# Reshaping a minibinder against a bacterial nuclear transport factor 2 family protein

Our target was a bacterial protein of the nuclear transport factor 2 family: MTHSLLVPVFAASVLLASCSSTNVAPSPDPRAELLALHEEAMRAHRESSADLLLRADAPDYVSANRGQITQPSLDVRRERFRQYLGTTRFSEYIDVVPPIVRVSDDGSLGWVIVQVRATGVQTTQEGGSKPLAFESAWIELYERREGSWYRIGNVSNFRP

We started from this 64-residue minibinder: NDLDNMTFDQINQVQKEYLAEELGYTEEELDEIESELVYIAIQFALDGFSLKEQLEFLREEYGR

Here is the predicted structure of the unmutated complex.
């Protein structure tokens, strides 16, 4: 008999639509997540930490560099990065331009385009040192898997 | 037996021997490019290139 009960139901429907649109906590901003992963990789170089650097690497990581595809195993990558960072001390490891971050419309893929300048030394087995300095640009590729970002590969064309 | 089995010092020694013996680099010339050679040794190893691929790159980029 009372149409007023139906009006509260319509009001509740409006509130439910409002709740669904406004109360859905947005996923963490995927661009900010990828920037944080890039900064973590930058920090890993400055701290000489291979474990930190490879933390997000997928086991199926693929590199394309200088016209060639390579895919060393994760164990080989870990050993090489431990040797590299264990013998290297950077005095400079910085982005020369702001990283360019892109994410697919569905948020499942991302890529970060960077240009990095580095200056440091590599320690020899005899306890001497050799200079190391470079500037390089590359694209790091990311895939979101079960709620986490993984590095799945890179594209570069390094020049000495 | 490739780059995966070599230290960076061993790779650097092979680079210098190759440049001197096959491409005619002097010790002074090798000293001038040492930072480049260190970078190349690291980059090829991290990316999983072979020693042969690195030496072919040296011939193409540093050949005379």
């Amino acid at each position: 008999m009372t149409h007023s009960l139906l009006v509260p139901v319509f009001a509740a429907s409006v509130l439910l639509a409002s709740c669904s649109s406004t109360n859905v906590a947005p996923s963490p901003d995927p661009r900010a997540e990828l920037l944080a992963l890039h900064e973590e990789a930058m920090r890993a170089h400055r701290e000489s930490s291979a474990d930190l650097l490879l933390r997000a690497d997928a086991p199926d990581y693929v590199s394309a560099n200088r016209g060639q595809i390579t895919q060393p195993s994760l164990d080989v990558r870990r050993e090489r990065f431990r040797q590299y960072l264990g013998t290297t001390r950077f005095s400079e490891y910085i982005d020369v331009v702001p990283p360019i971050v892109r994410v697919s419309d569905d948020g499942s893929l991302g890529w970060v385009i960077v240009q990095v300048r580095a200056t440091g030394v590599q320690t020899t087995q005899e306890g001497g040192s050799k200079p190391l300095a470079f500037e390089s640009a590359w694209i790091e590729l990311y895939e979101r898997r079960e709620g986490s970002w993984y590095r799945i590969g890179n594209v570069s064309n390094f020049r000495p | 037996n490739d780059l995966d089995n070599m230290t960076f010092d061993q790779i650097n020694q092979v680079q210098k021997e190759y440049l001197a013996e096959e491409l005619g680099y002097t010790e002074e010339e090798l000293d001038e490019i040492e930072s480049e050679l260190v970078y190349i040794a690291i980059q090829f190893a991290l990316d999983g290139f072979s020693l042969k691929e690195q030496l072919e790159f040296l011939r193409e980029e540093y050949g005379r």

Let's walk across the site. The target offered a helix carrying Arg80, Phe81, Gln83 and Tyr84, a strand running from Lys130 through Leu132 to Phe134, and a loop bearing Phe158 and Pro160. Its Asn65, Arg66, Gln68, Thr70 and Gln122 added polar surface.

All the structures and binding changes here were computed, and none was measured. Each design was made from the best design so far and compared with it, and changes were carried forward only where I say so.

## 1. Position 46

We began with methionine in place of the binder's Leu46, which rested against the target's Arg80, Phe81 and Tyr84. Predicted engagement with the target faded. Methionine reached the same residues, so the contacts don't explain the loss; perhaps branched, less flexible leucine fitted better.

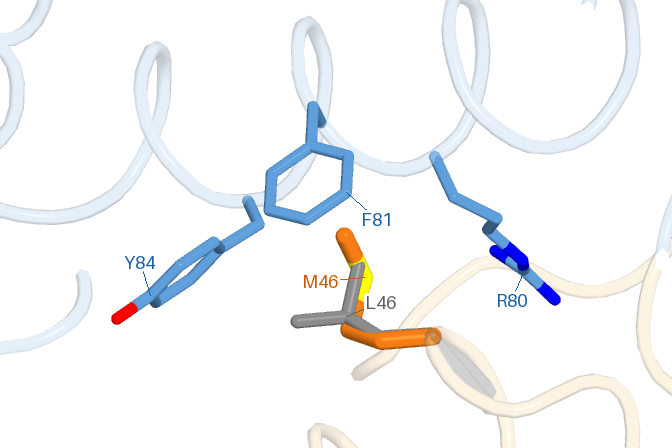
Methionine (orange) in place of Leu46 (gray), with target residues Arg80, Phe81 and Tyr84 in blue. The close-ups each come from a single predicted structure, whose polar contacts are dashed; a bond that most other predictions lack is treated as absent in the text.

## 2. Positions 35 and 43

Next came proline in place of Ser35 and serine in place of Gln43. Ser35 touched target Pro131 and hydrogen-bonded to the backbone of target Ala133, while Gln43 met target Phe158. This binder was expected to bind far less avidly, and it could not be placed reliably on the target. Proline may have disturbed the helix and removed that hydrogen bond, though either change could have been responsible.

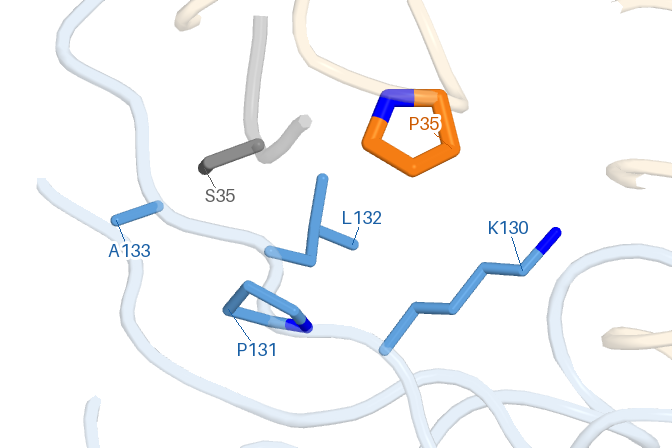
Proline in place of Ser35, overlaid on the earlier pose beside target residues Lys130 to Ala133.

## 3. Position 49

Consider methionine in place of Phe49, a loop residue lying against the target's Asn65, Gln68 and Thr70. The change seemed not to matter for predicted binding. Methionine touched only Gln68, suggesting that the ring's other contacts contributed little.

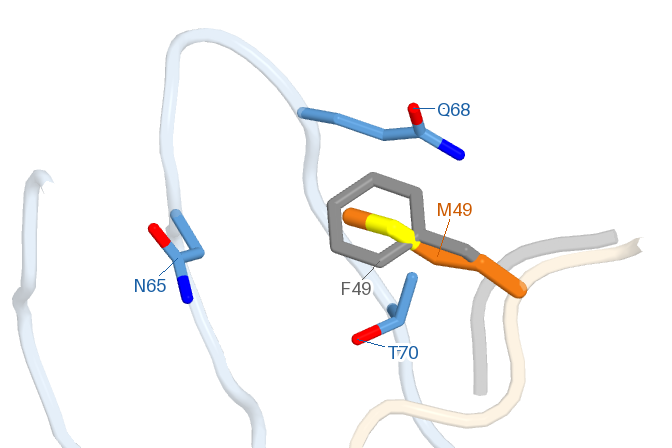
Methionine in place of Phe49, near target Asn65, Gln68 and Thr70.

## 4. Positions 4 and 9

This design had lysine in place of Asp4 and asparagine in place of Asp9. Asp4 grazed target Val76 and Arg80; Asp9 met target Thr124 and Gln125 and formed a salt bridge with Lys130. Modelled binding was worse. Lys4 leaned on Val76, while Asn9 lost Gln125 and held Lys130 through a hydrogen bond instead. Removing acids near a basic surface plausibly hurt, but the two effects weren't separated.

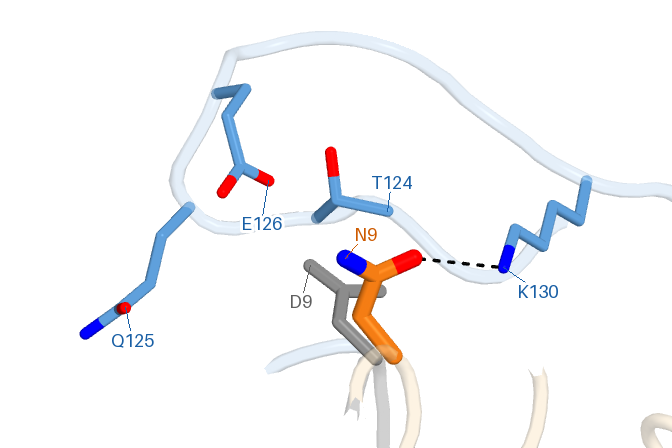
Asparagine in place of Asp9, near target Thr124, Gln125 and Lys130.

## 5. Positions 3 and 53

Here we had lysine in place of Leu3, which made a backbone hydrogen bond with target Arg80, and methionine in place of Glu53, which hydrogen-bonded to target Gln68. The binder was predicted to be neither stronger nor weaker. Lys3 kept the backbone bond and Met53 lay against Gln68, so neither original side chain appeared essential.

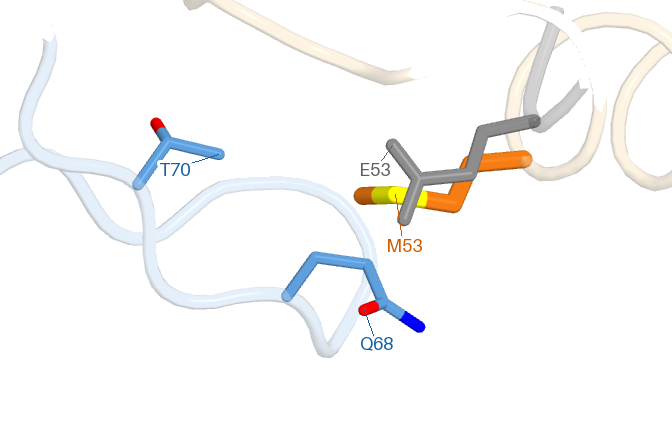
Methionine in place of Glu53, beside target Gln68 and Thr70.

## 6. Positions 12 and 38

Then came serine in place of Asn12, which hydrogen-bonded to target Lys130, and glutamate in place of Val38, which sat among target Gln122, Lys130 and Leu132. All told, the design was computed to bind more weakly. Ser12 kept the hydrogen bond and Glu38 gained a salt bridge to Lys130, but the binder's Tyr39 lost some packing. A charge beside greasy Leu132 may have cost more than the bridge returned.

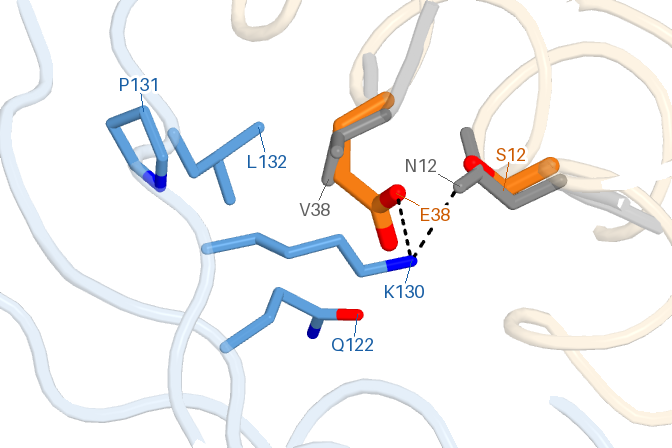
Glutamate in place of Val38 and serine in place of Asn12, near target Gln122, Lys130 and Leu132.

## 7. Positions 45 and 47

Now take glutamate in place of both Ala45 and Asp47. Ala45 scarcely reached target Arg80, and Asp47 hydrogen-bonded to target Asn65 and Thr70. Engagement was predicted to remain steady. Glu45 formed a salt bridge with Arg80, and Glu47 added hydrogen bonds to target Ser63 and Asn154. Contacts lost by the binder's Leu3 and Tyr39 may have offset these gains.

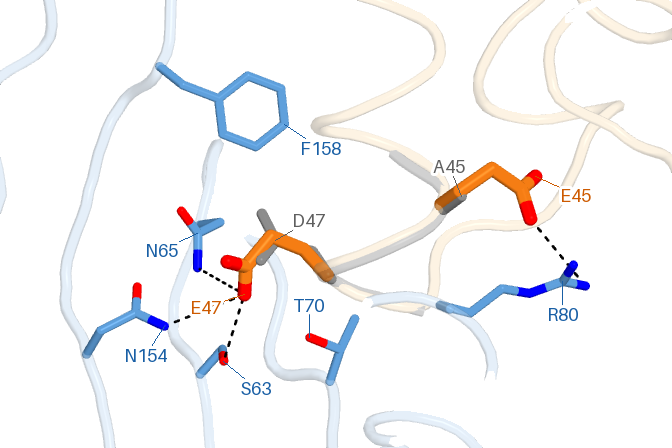
Glutamate in place of Asp47 and Ala45, with target Ser63, Asn65, Thr70, Arg80 and Asn154.

## 8. Positions 5 and 35

This design put tyrosine in place of Asn5, which had no lasting target contact, and tryptophan in place of Ser35, the hydrogen-bond partner of target Ala133. It was expected to bind much less avidly than the best design so far. Tyr5 found no steady partner either. Trp35 pressed on target Pro131 and Ala133 without the hydrogen bond, making it the likelier cause.

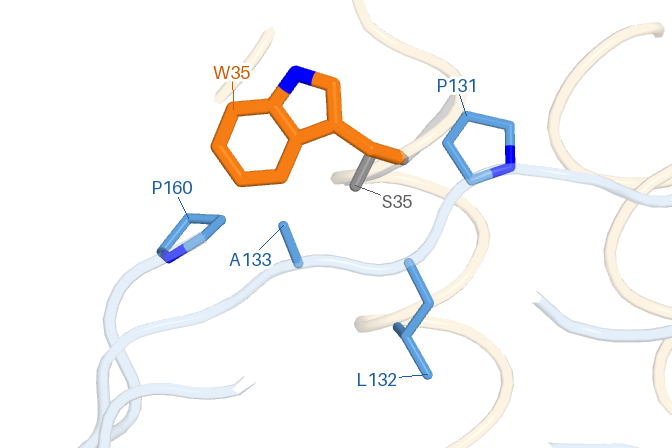
Tryptophan in place of Ser35, beside target Pro131, Leu132 and Ala133.

## 9. Position 61

What about glutamine in place of Glu61, which formed a salt bridge with target Arg66? It seemed to make no difference to computed binding. Gln61 gave up the bridge and touched target Pro160, so that charge pair was apparently dispensable.

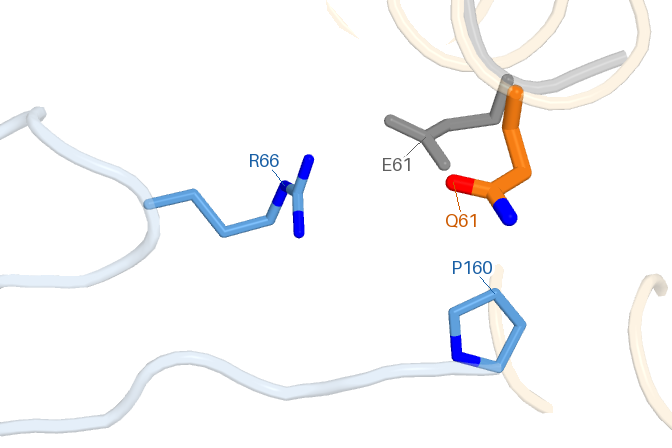
Glutamine in place of Glu61, with target Arg66 and Pro160.

## 10. Positions 8 and 34

Next we had asparagine in place of Phe8 and arginine in place of Glu34. Phe8 nestled against target Gln83, Tyr84 and Gln122, and Glu34 against target Lys130 and Pro131. Under these changes, predicted binding was far worse. Asn8 only brushed the target, while Arg34 brought a positive charge against Lys130. Lost nonpolar packing and charge repulsion could both have contributed.

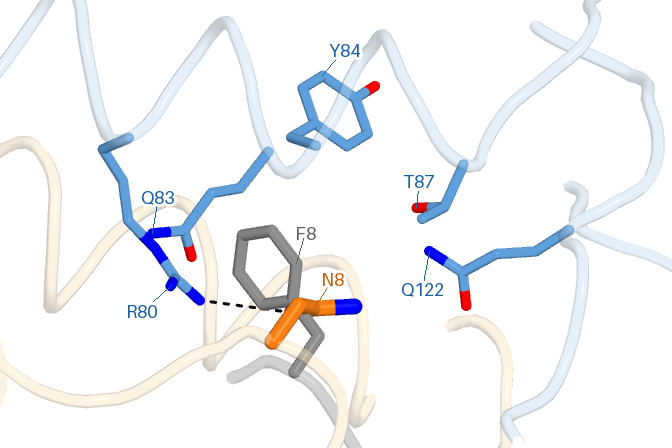
Asparagine in place of Phe8, near target Gln83, Tyr84 and Gln122.

## 11. Position 8

Staying with the ring that faced target Gln83, Tyr84 and Gln122, we had tyrosine in place of Phe8. The modelled binder was about as strong as before. Tyr8 still lay against Gln83 and Tyr84 and made hydrogen bonds with target Arg80 and Gln83. Keeping the ring probably sufficed, and the extra bonds brought no evident gain.

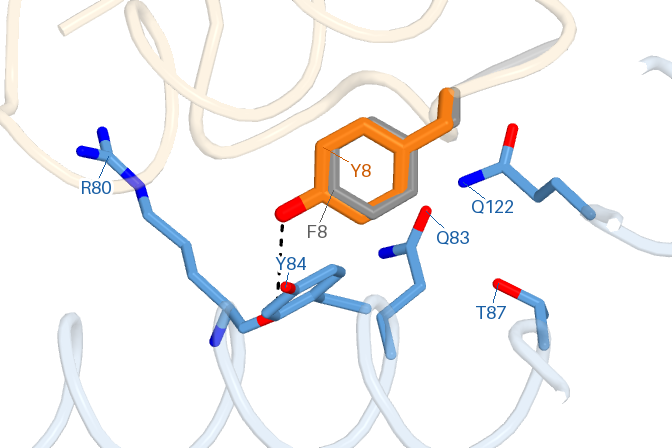
Tyrosine in place of Phe8, near target Arg80, Gln83 and Tyr84.

## 12. Positions 35 and 39

This design combined leucine in place of Ser35, which bonded to target Ala133, with tryptophan in place of Tyr39, which spanned target Leu132, Phe134, Phe158 and Pro160. Overall, it was predicted to bind more weakly. Both side chains reached further, Leu35 to Leu132 and Trp39 to target Arg159, but the bond to Ala133 disappeared. Added bulk apparently couldn't replace it, or itself crowded the site.

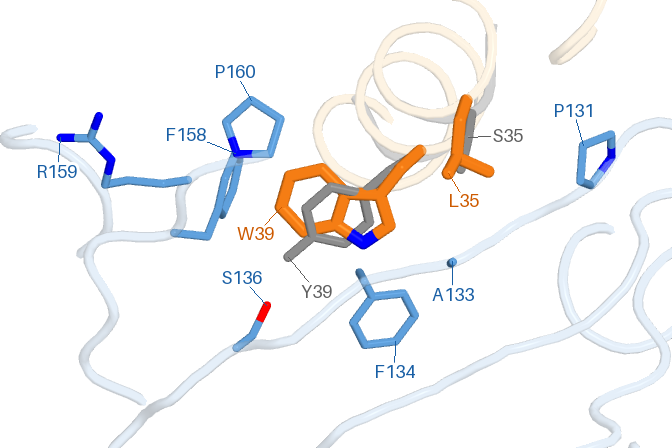
Tryptophan in place of Tyr39 and leucine in place of Ser35, with target Ala133, Phe134, Phe158 and Arg159.

## 13. Positions 8 and 39

Then came isoleucine in place of Phe8, beside target Gln83, Tyr84 and Gln122, and histidine in place of Tyr39, on the patch around target Phe134. Predicted engagement intensified, and both changes were carried forward. Ile8 touched Gln122, and His39 touched Phe134 and Phe158. Elsewhere, the binder's Asp4 gained a salt bridge to target Arg80, and its Ile40 reached Phe158. Smaller side chains may have let the binder settle differently, though neither change was tested alone.

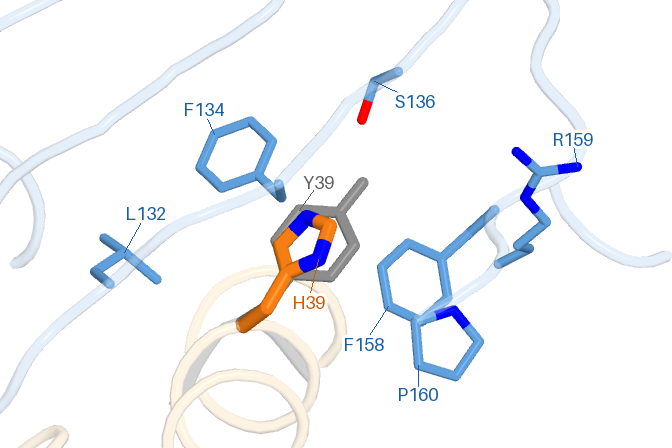
Histidine in place of Tyr39, with target Leu132, Phe134, Phe158 and Pro160.

## 14. Position 42

On that new background, we had methionine in place of Ile42, which contacted target Tyr84 and Leu132. This binder was expected to bind less avidly. Methionine kept both partners and added target Phe134, so the contacts offer no explanation; its greater flexibility may have been a cost.

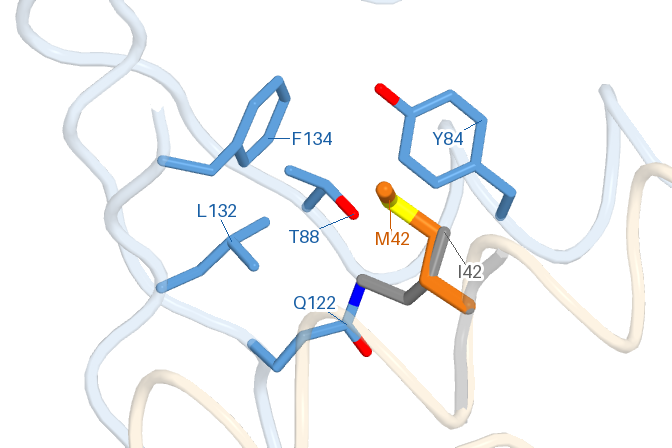
Methionine in place of Ile42, among target Tyr84, Leu132 and Phe134.

## 15. Position 45

Now consider leucine in place of Ala45, which only skimmed target Arg80. The change seemed to help predicted binding, and it was carried forward. Leu45 lay against Arg80 and made a backbone hydrogen bond with it, while the binder's Met6 and Ile8 picked up target Gln83. Arginine has a hydrocarbon stem, and covering it may have been worth more than glutamate's earlier charge pairing.

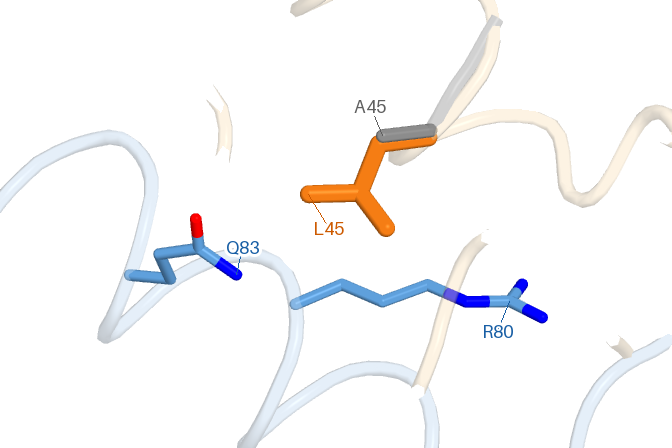
Leucine in place of Ala45, beside target Arg80 and Gln83.

## 16. Position 7

Next was serine in place of Thr7, a loop residue in glancing contact with target Gln83 and Gln125. Computed binding was essentially unaffected. Serine touched them just as lightly, so threonine's methyl group probably did little.

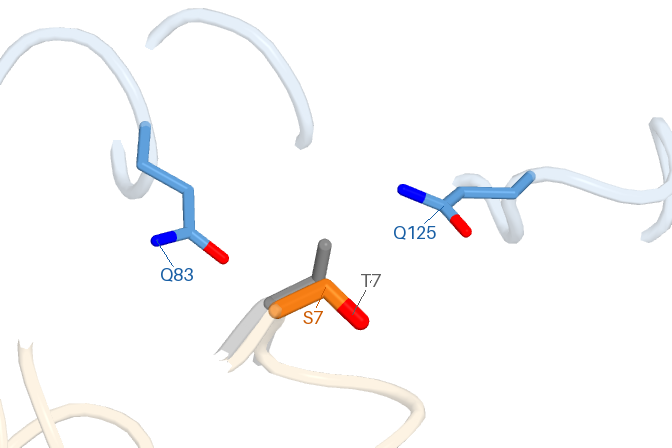
Serine in place of Thr7, near target Gln83 and Gln125.

## 17. Positions 39 and 49

Here we had glutamine in place of both His39 and Phe49. By then, His39 touched target Phe134, Phe158 and Pro160, and Phe49 touched target Gln68. This was predicted to be the weaker binder. Gln39 lost Pro160, Gln49 hydrogen-bonded to target Arg66 and Gln68, and the binder's Phe44 left Phe158 for Arg66. Since position 49 had tolerated methionine, losing the ring at 39 or nonpolar character at 49 could explain it.

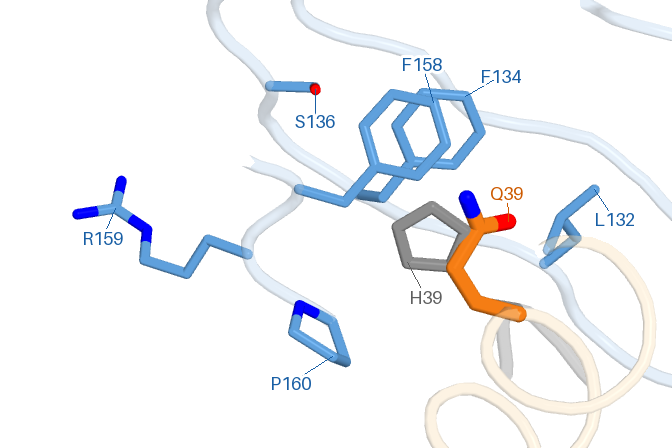
Glutamine in place of His39, with target Phe134, Phe158 and Pro160.

## 18. Positions 8 and 57

This design had glutamine in place of Ile8, by then against target Gln83, Tyr84 and Gln122, and methionine in place of Phe57, against target Arg66, Phe158 and Pro160. All told, it was modelled to bind far more weakly. Gln8 traded its packing for a hydrogen bond to Gln122, and Met57 touched only target Arg66 and Gln68. Both gave up nonpolar contacts, and either loss may have mattered.

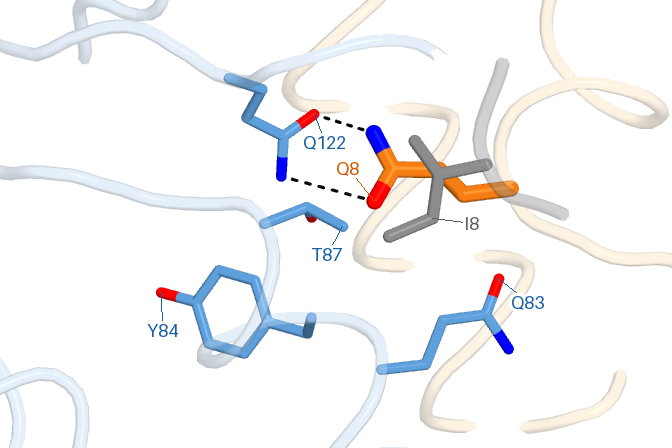
Glutamine in place of Ile8, near target Gln83, Tyr84 and Gln122.

## What this target wanted

The best design overall was design 15: NDLDNMTIDQINQVQKEYLAEELGYTEEELDEIESELVHIAIQFLLDGFSLKEQLEFLREEYGR

It carried isoleucine in place of Phe8, histidine in place of Tyr39 and leucine in place of Ala45. It was predicted to bind far better than the starting design, with a confidently modelled interface.

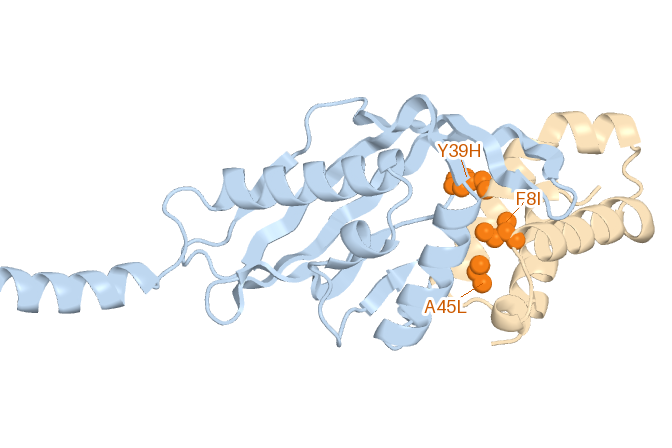
The whole complex, with the target pale blue, the binder pale orange and the changed side chains as orange spheres.

So what should you take home? The binder's second helix carried most of the interface. There, the predictions favored branched nonpolar side chains: Val38 and Ile42 on target Leu132, and Leu45 and Leu46 on the helix bearing target Arg80. They also favored a nonpolar or aromatic residue at binder position 8, a small hydrogen-bonding serine at 35 facing target Ala133, and the rings of His39 and Phe57 by target Phe158 and Pro160. The preferences at 42, 45 and 46 came from single changes; the others rested mainly on paired changes and are less certain.

Binder positions 3, 7, 53 and 61 tolerated the changes tried, and 49 accepted methionine. The predictions argued against methionine at 42 or 46 and, with the same caution about pairs, against amides at 8, proline or bulk at 35, a charge at 38, and removing acids near target Lys130. Above all, they favored well-fitted nonpolar packing over simply adding hydrogen bonds or salt bridges.